A binder for this site on the Tse2 ADP-ribosyltransferase toxin domain-containing protein of Gammaproteobacteria faces a mixed chemical problem. The surface is mostly loop, and its hydrophobic side chains, which favor burial, lie among arginines and lysines, which need water or a polar partner.

The target sequence is: MLTSAEIFISDYTELFLDLYRFGNASSPRFDHIRPMKDAIIQNRNGIKYILADGNGISAFSSVPSGKKGTWKLPKGTPLPQGVKLVIDKRPGRENHYMLAPNVTMKLSEFHALMDQVREHAQRIS

The starting binder, an 87-residue helical miniprotein, is: SKMEKVLYDVIAIQLKGPVPRDPELLEEYVRSKGFSSLREYAEYLRTLVSDSIKMMEADPESNEEEDIAFVALLKEKLKEVLEVLAQ

Computed backbone of the complex, before any changes:
Amino acid sequence: MLTSAEIFISDYTELFLDLYRFGNASSPRFDHIRPMKDAIIQNRNGIKYILADGNGISAFSSVPSGKKGTWKLPKGTPLPQGVKLVIDKRPGRENHYMLAPNVTMKLSEFHALMDQVREHAQRIS
Amino acid sequence: SKMEKVLYDVIAIQLKGPVPRDPELLEEYVRSKGFSSLREYAEYLRTLVSDSIKMMEADPESNEEEDIAFVALLKEKLKEVLEVLAQ
């Protein structure tokens, strides 16, 4: 690989720790995946797919103080089948995690899975 | 080379971090993604970056300041990819 960083993928059925995500006042933004910024999105004959390459929706085990629009996914939050937790072991990324597709799938299917995760998100600021 | 430089830059975006500028690692990476040459991978990236820009611009109300800056970066890289492919 071009990088020496390690990314560990785990088969948890629920979160083993609290995770935090910066969104806005109304949403943790689990439904807006930025192409190439969050994950690779490919157009395959007019249908968008999200690649299962370890990238996904970022969340952090710690929060910047004073940030508005911060959302919490509590420890114990169930992960639907098709979503996995990725632990970012790259240097300088020690508190970074990702919620990622476990197989390459249609983007619409991943959105539906993340809607299930969103039901557990609690706005804390 | 110019092509290698562009490929490192775009891969660094995807990995969200610095990429060693090592031609052998670059060739390994490109092959691991199913491509037979740096040019073939660059053609793929041209399409990927172009589509990514379109997707981001299709919903501008969801774009914050950092997303606008990211689209600008993608446009810069698309221009560079097109330049190396024109040769």
């Amino acid at each position: 690989m071009l990088t020496s960083a390690e990314i560990f993928i785990s088969d948890y059925t629920e979160l083993f720790l609290d995770l935090y995500r910066f969104g806005n006042a109304s949403s943790p933004r689990f439904d807006h995946i930025r192409p190439m910024k969050d994950a690779i999105i490919q157009n395959r004959n007019g249908i968008k797919y999200i690649l299962a390459d370890g990238n996904g929706i970022s969340a952090f085990s710690s929060v910047p103080s004073g940030k508005k629009g911060t959302w919490k996914l509590p420890k114990g939050t169930p992960l639907p089948q098709g979503v996995k937790l990725v632990i970012d072991k790259r240097p300088g990324r020690e508190n970074h995690y990702m919620l990622a597709p476990n197989v390459t799938m249609k983007l619409s299917e991943f959105h539906a899975l993340m809607d299930q995760v969103r039901e557990h998100a609690q706005r804390i600021s | 080379s110019k092509m290698e430089k562009v490929l490192y830059d775009v891969i660094a975006i995807q990995l969200k971090g610095p990429v060693p500028r090592d031609p052998e690692l670059l060739e390994e990476y490109v092959r691991s993604k199913g491509f037979s040459s740096l040019r073939e991978y660059a053609e793929y990236l041209r399409t990927l970056v172009s589509d990514s820009i379109k997707m981001m611009e299709a919903d501008p109300e969801s774009n914050e300041e950092e997303d606008i800056a990211f689209v600008a970066l993608l446009k810069e890289k698309l221009k560079e990819v097109l330049e190396v492919l024109a040769q």

Every structure here is computed, and every effect comes from comparing modelled interfaces rather than from measurement. Each design makes swaps in the baseline, the best binder so far, which carries forward unchanged unless a design improves on it.

The variant with L to F at position 48 and M to Q at position 56 is predicted to be a severely compromised binder. In the baseline's third helix, L48 rests against target M36 and I40, and M56 against target R34 and P35. The variant has no reliable pose, so crowding by the ring and a loss of nonpolar contact are only possible explanations.

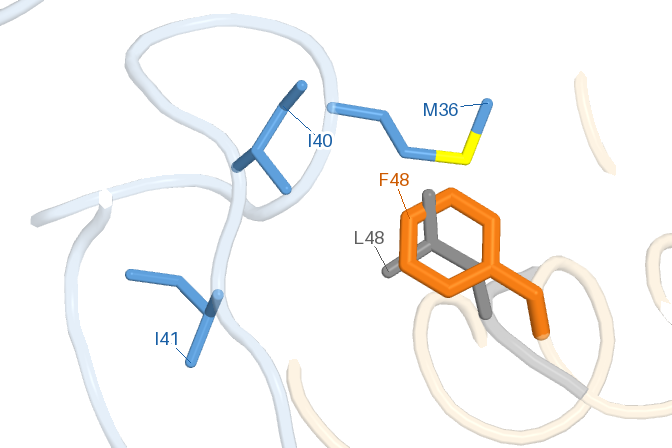
L to F at position 48 beside target M36, I40 and I41, with the old side chain gray, the new one orange and target residues blue. In every panel, a dashed line is a polar contact in that particular model; the description keeps to bonds found in a majority of the models.

A design carrying V to I at position 19, S to Y at position 52 and E to I at position 64 is predicted to fall far short of the baseline. The small binder S52 fits against target P35 and M36, where tyrosine may lack room, and isoleucine cannot keep the salt bridge from binder E64 to target R29. No dependable complex emerges to tell these effects apart.

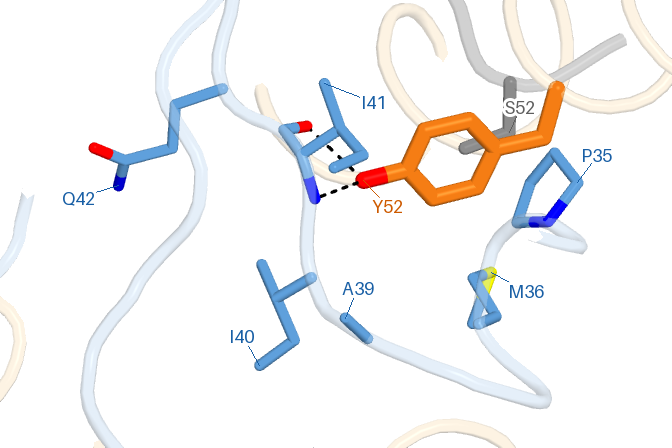
S to Y at position 52, near target P35, M36 and I40.

With S to D at position 62 and E to D at position 64, the binder is expected to bind more tightly. In this loop, S62 only grazes target R29 and H32, whereas D62 forms a salt bridge and a backbone hydrogen bond with the arginine and a hydrogen bond with the histidine. The shortened D64 gives up its own bridge to that arginine, suggesting that the acid is better placed at 62. This design becomes the baseline.

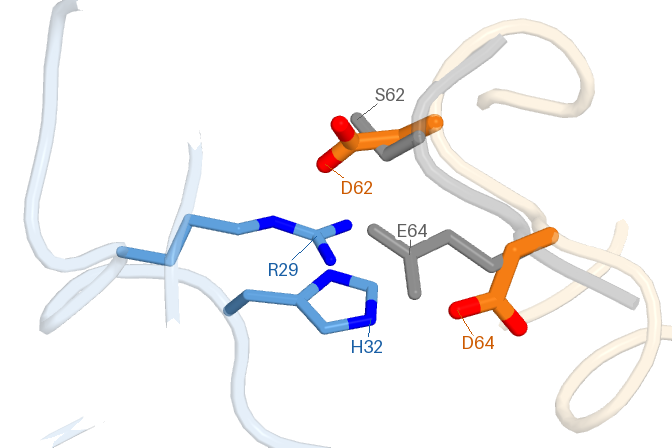
S to D at position 62 and E to D at position 64, with target R29 and H32.

The variant with Y to K at position 29 and L to I at position 48 is modelled as a much weaker binder. Binder I48 still meets target M36 and I40 and adds Q42. However, K29 in the second helix loses the tyrosine's hold on target L2, as do binder P20 and L25, so the likelier cost is an unravelled hydrophobic cluster.

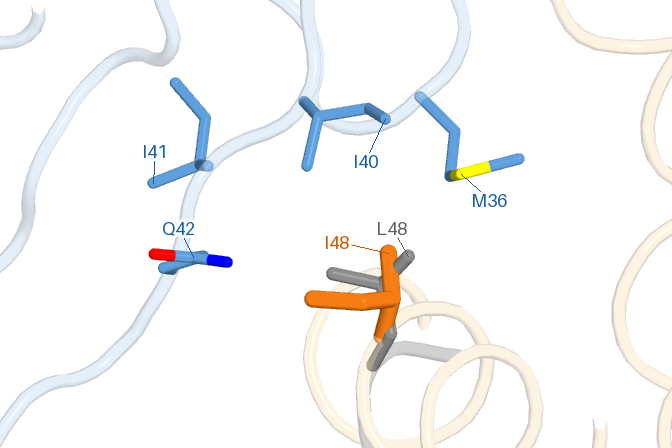
L to I at position 48, with target M36, I40 and Q42.

Carrying G to Q at position 17, P to N at position 20 and V to A at position 84, the binder greatly underperforms the baseline in predicted binding. Before the swaps, binder G17 skims target R93, P20 lies against target L2, and V84 in the fourth helix has no lasting target contact. The variant cannot be placed with confidence, and these contacts do not explain the loss.

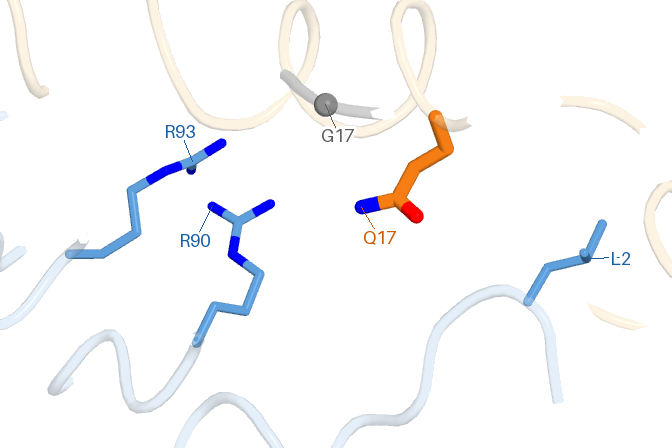
G to Q at position 17, laid onto the earlier pose near target L2, R90 and R93.

With P to Y at position 20, D to V at position 62 and L to F at position 74, binding is expected to be far weaker. Binder Y20 gains a backbone hydrogen bond with target L2, and F74 reaches target M36. But V62 abandons the polar bonds to target R29 and H32, binder D67 loses that histidine too, and M56 leaves target P35. These losses apparently outweigh the gains.

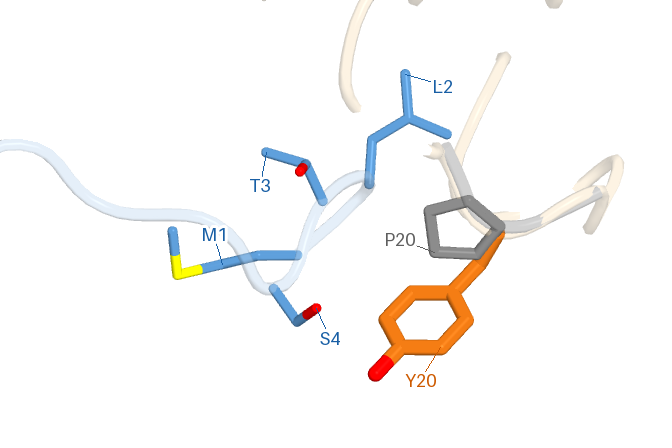
P to Y at position 20, with the old binder laid onto the new pose beside target L2 and S4.

The variant with M to A at position 55 and F to E at position 70 is computed to be badly impaired. Binder M55 spans target P35, I41 and K48, while F70 covers target M36 and K37. No credible pose remains, plausibly because one swap removes nonpolar surface and the other brings charge to it.

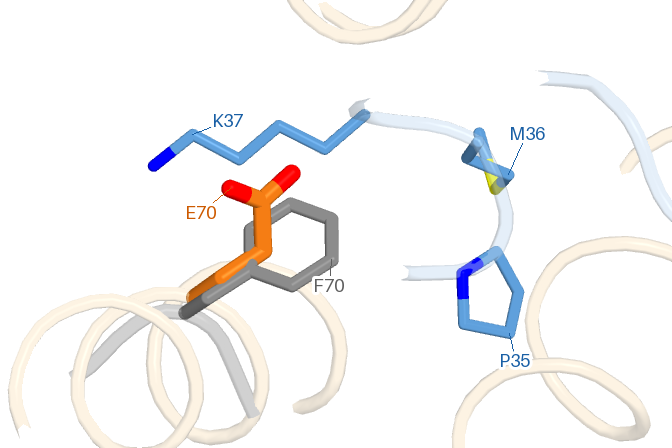
F to E at position 70, laid onto the earlier pose by target P35, M36 and K37.

A design combining G to L at position 17, L to F at position 25 and M to A at position 55 trails the baseline widely in predicted binding. It enlarges binder L25, which adjoins target L2, and again removes the reach of M55. Its placement is uncertain, and no single swap can be blamed.

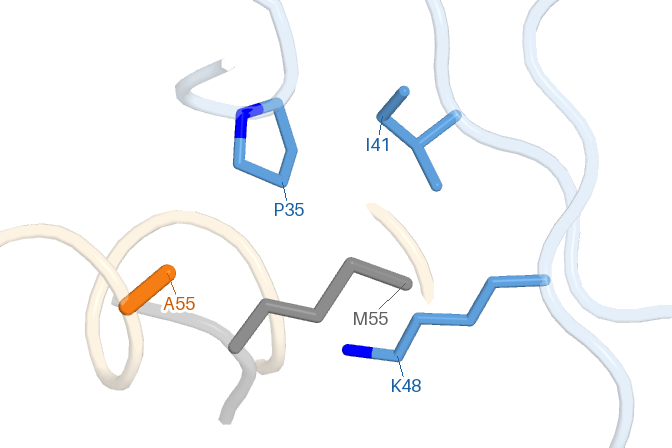
M to A at position 55, with target P35, I41 and K48.

With Q to A at position 14, Y to I at position 29 and D to T at position 51, the binder is expected to hold much less tightly. Binder A14 in the first helix scarcely reaches target M36 and I40, which glutamine covers, and I29 contacts target M1 instead of L2. Backbone hydrogen bonds from binder L15 and K16 to target R90 and R93 also vanish, suggesting a wider loosening.

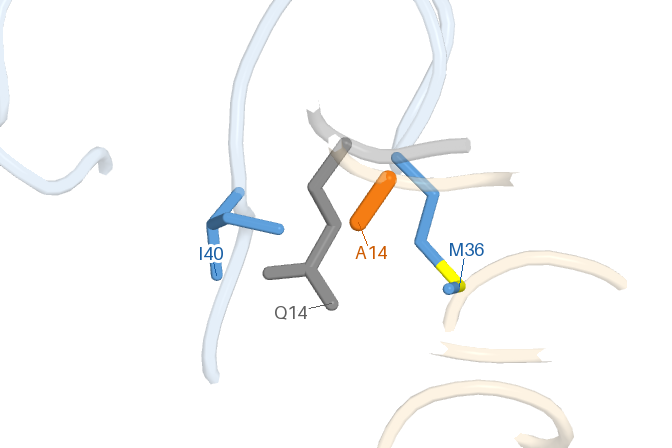
Q to A at position 14, facing target M36 and I40.

The variant with V to I at position 19, M to V at position 55 and D to G at position 67 is predicted to be a far poorer binder. It has no settled pose. Valine may be too short to replace binder M55, while glycine forfeits the side chain of D67, a hydrogen-bond partner of target H32, and may destabilize the fourth helix.

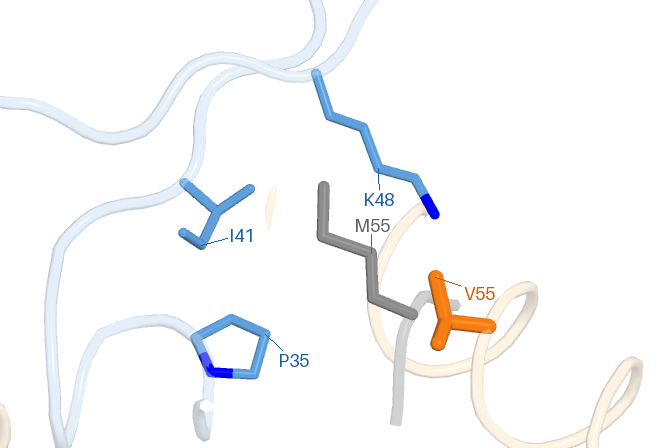
M to V at position 55, laid onto the earlier pose by target P35, I41 and K48.

Bearing Y to W at position 29 and V to F at position 49, the binder is predicted to perform far below the baseline. The larger residues keep their respective partners, target L2 and M36, but binder S52 loses target M36 and D62 loses target H32. Extra bulk may shift the fit, although the contacts do not account well for so large a drop.

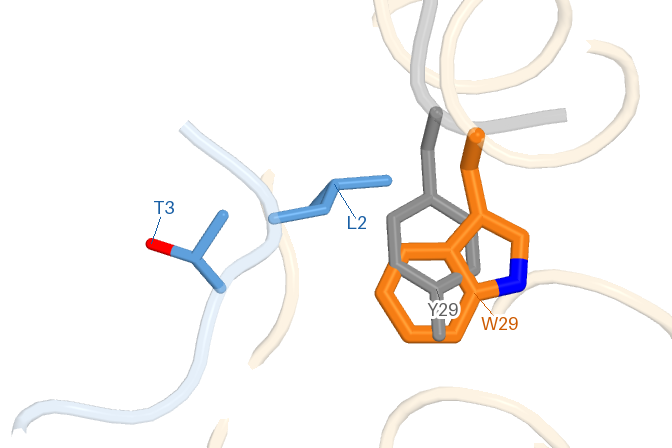
Y to W at position 29, beside target L2 and T3.

With L to N at position 26, E to M at position 28 and S to R at position 52, much looser binding is expected. Binder L26 belongs to the nonpolar cluster around target L2, which asparagine probably suits poorly. Arginine, like tyrosine, may overfill position 52, but there is no trustworthy pose to confirm either idea.

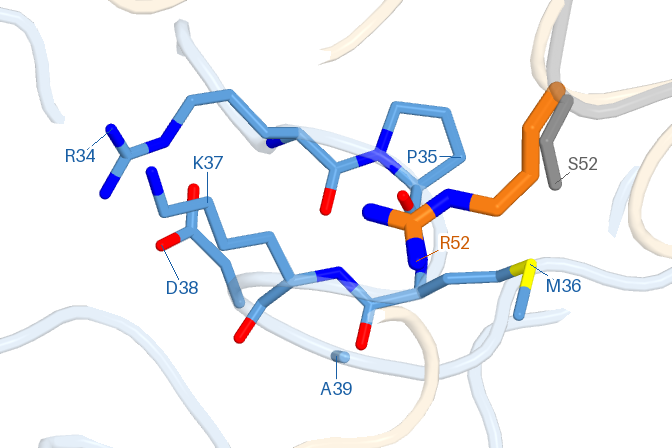
S to R at position 52, laid onto the earlier pose near target P35, M36 and K37.

The variant with P to E at position 20 and L to S at position 74 is modelled as heavily compromised. Binder P20 leans on target L2, and L74 lies at the fringe of target M36. Both swaps put polar groups near hydrophobic partners, which may be why no clear binding mode appears.

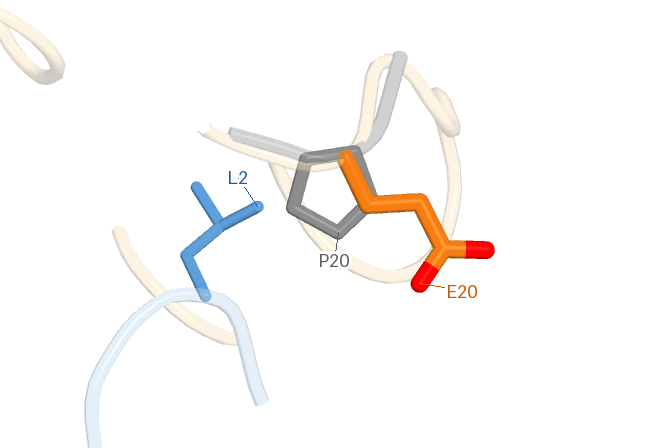
P to E at position 20, laid onto the earlier pose beside target L2.

A design with Y to H at position 29, M to E at position 55 and F to E at position 70 lags far behind the baseline in predicted binding. The original residues cover target L2, P35 and M36, respectively. The new arrangement is unresolved, but burying these more polar replacements would presumably carry a steep desolvation cost.

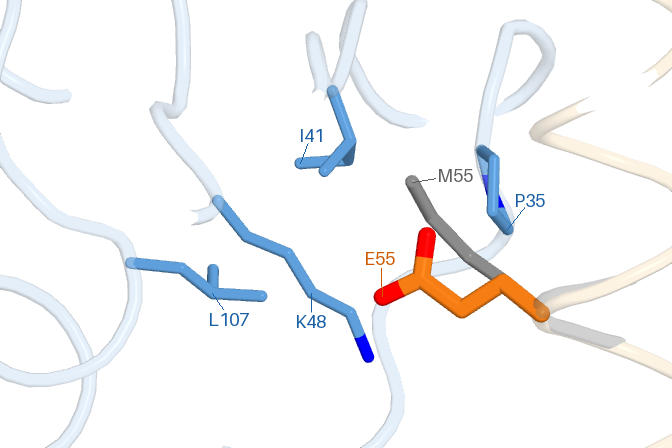
M to E at position 55, laid onto the earlier pose by target P35, I41 and K48.

With D to E at both positions 62 and 67, the binder is expected to bind far less tightly. Binder D62 engages target R29, and both aspartates hydrogen-bond to target H32. Charge is conserved, yet no convincing pose survives, which suggests that side-chain length matters at one or both positions.

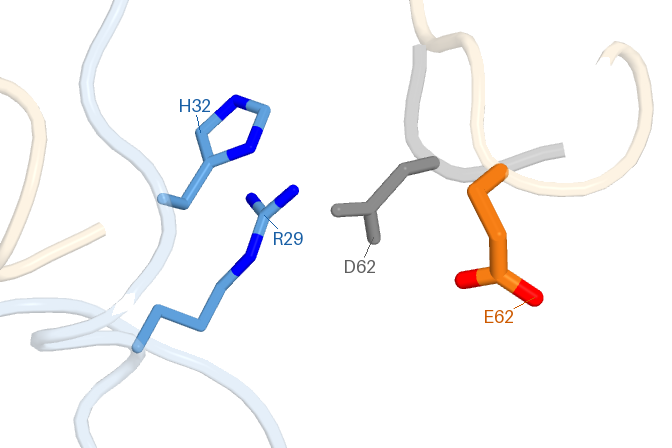
D to E at position 62, laid onto the earlier pose with target R29 and H32.

The variant with Q to L at position 14, G to Q at position 17 and P to N at position 20 is predicted to be an improved binder, and becomes the baseline. Binder L14 offers target M36 and I40 a wholly nonpolar side chain, and Q17 settles against target T3 and R90. Binder N20 stays against target L2 while hydrogen-bonding to the backbone of target M1 and L2, although D62 loses its bond to target H32. The same loop swaps fare badly alongside V to A at position 84, so L14, the retained V84 or both may make the difference.

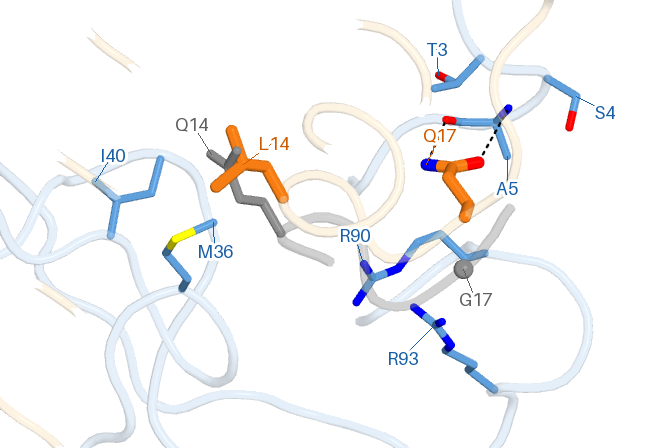
Q to L at position 14 and G to Q at position 17, with target T3, M36, I40 and R90.

This design, which keeps D62 and D64 and adds L14, Q17 and N20, is the best overall and has a confidently predicted interface. Its sequence is: SKMEKVLYDVIAILLKQPVNRDPELLEEYVRSKGFSSLREYAEYLRTLVSDSIKMMEADPEDNDEEDIAFVALLKEKLKEVLEVLAQ

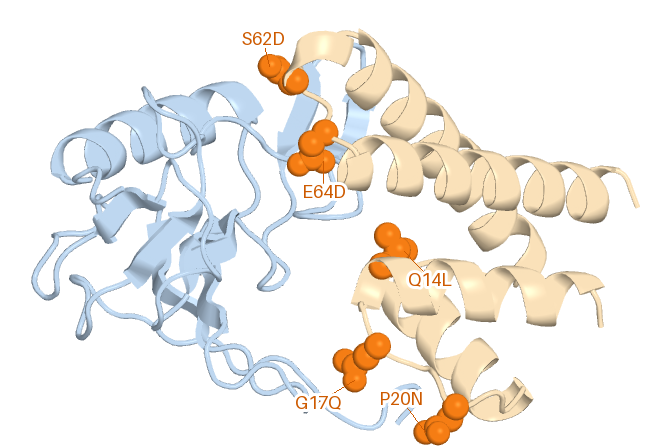
The final complex, with the target pale blue, the binder pale orange and side chains that differ from the start as orange spheres.

The predictions favor a binder that closely covers two hydrophobic patches. Target L2 takes nonpolar side chains at binder positions 11, 19 and 25, with tyrosine at 29. The patch around target P35, M36 and I40 takes leucine at binder positions 14 and 48, methionine at 55 and 56, phenylalanine at 70, and compact residues at 49 and 52.

At the rim, they favor glutamine at 17 against target R90, asparagine at 20 for the target's N-terminal backbone, short acids at 62 and 67 near target R29 and R34, and glutamate at 66 for target K37. They disfavor designs that enlarge, truncate or add charge to the central packing residues, or that lengthen or remove those short acids. Because the swaps come in groups, each preference at a single position remains an inference.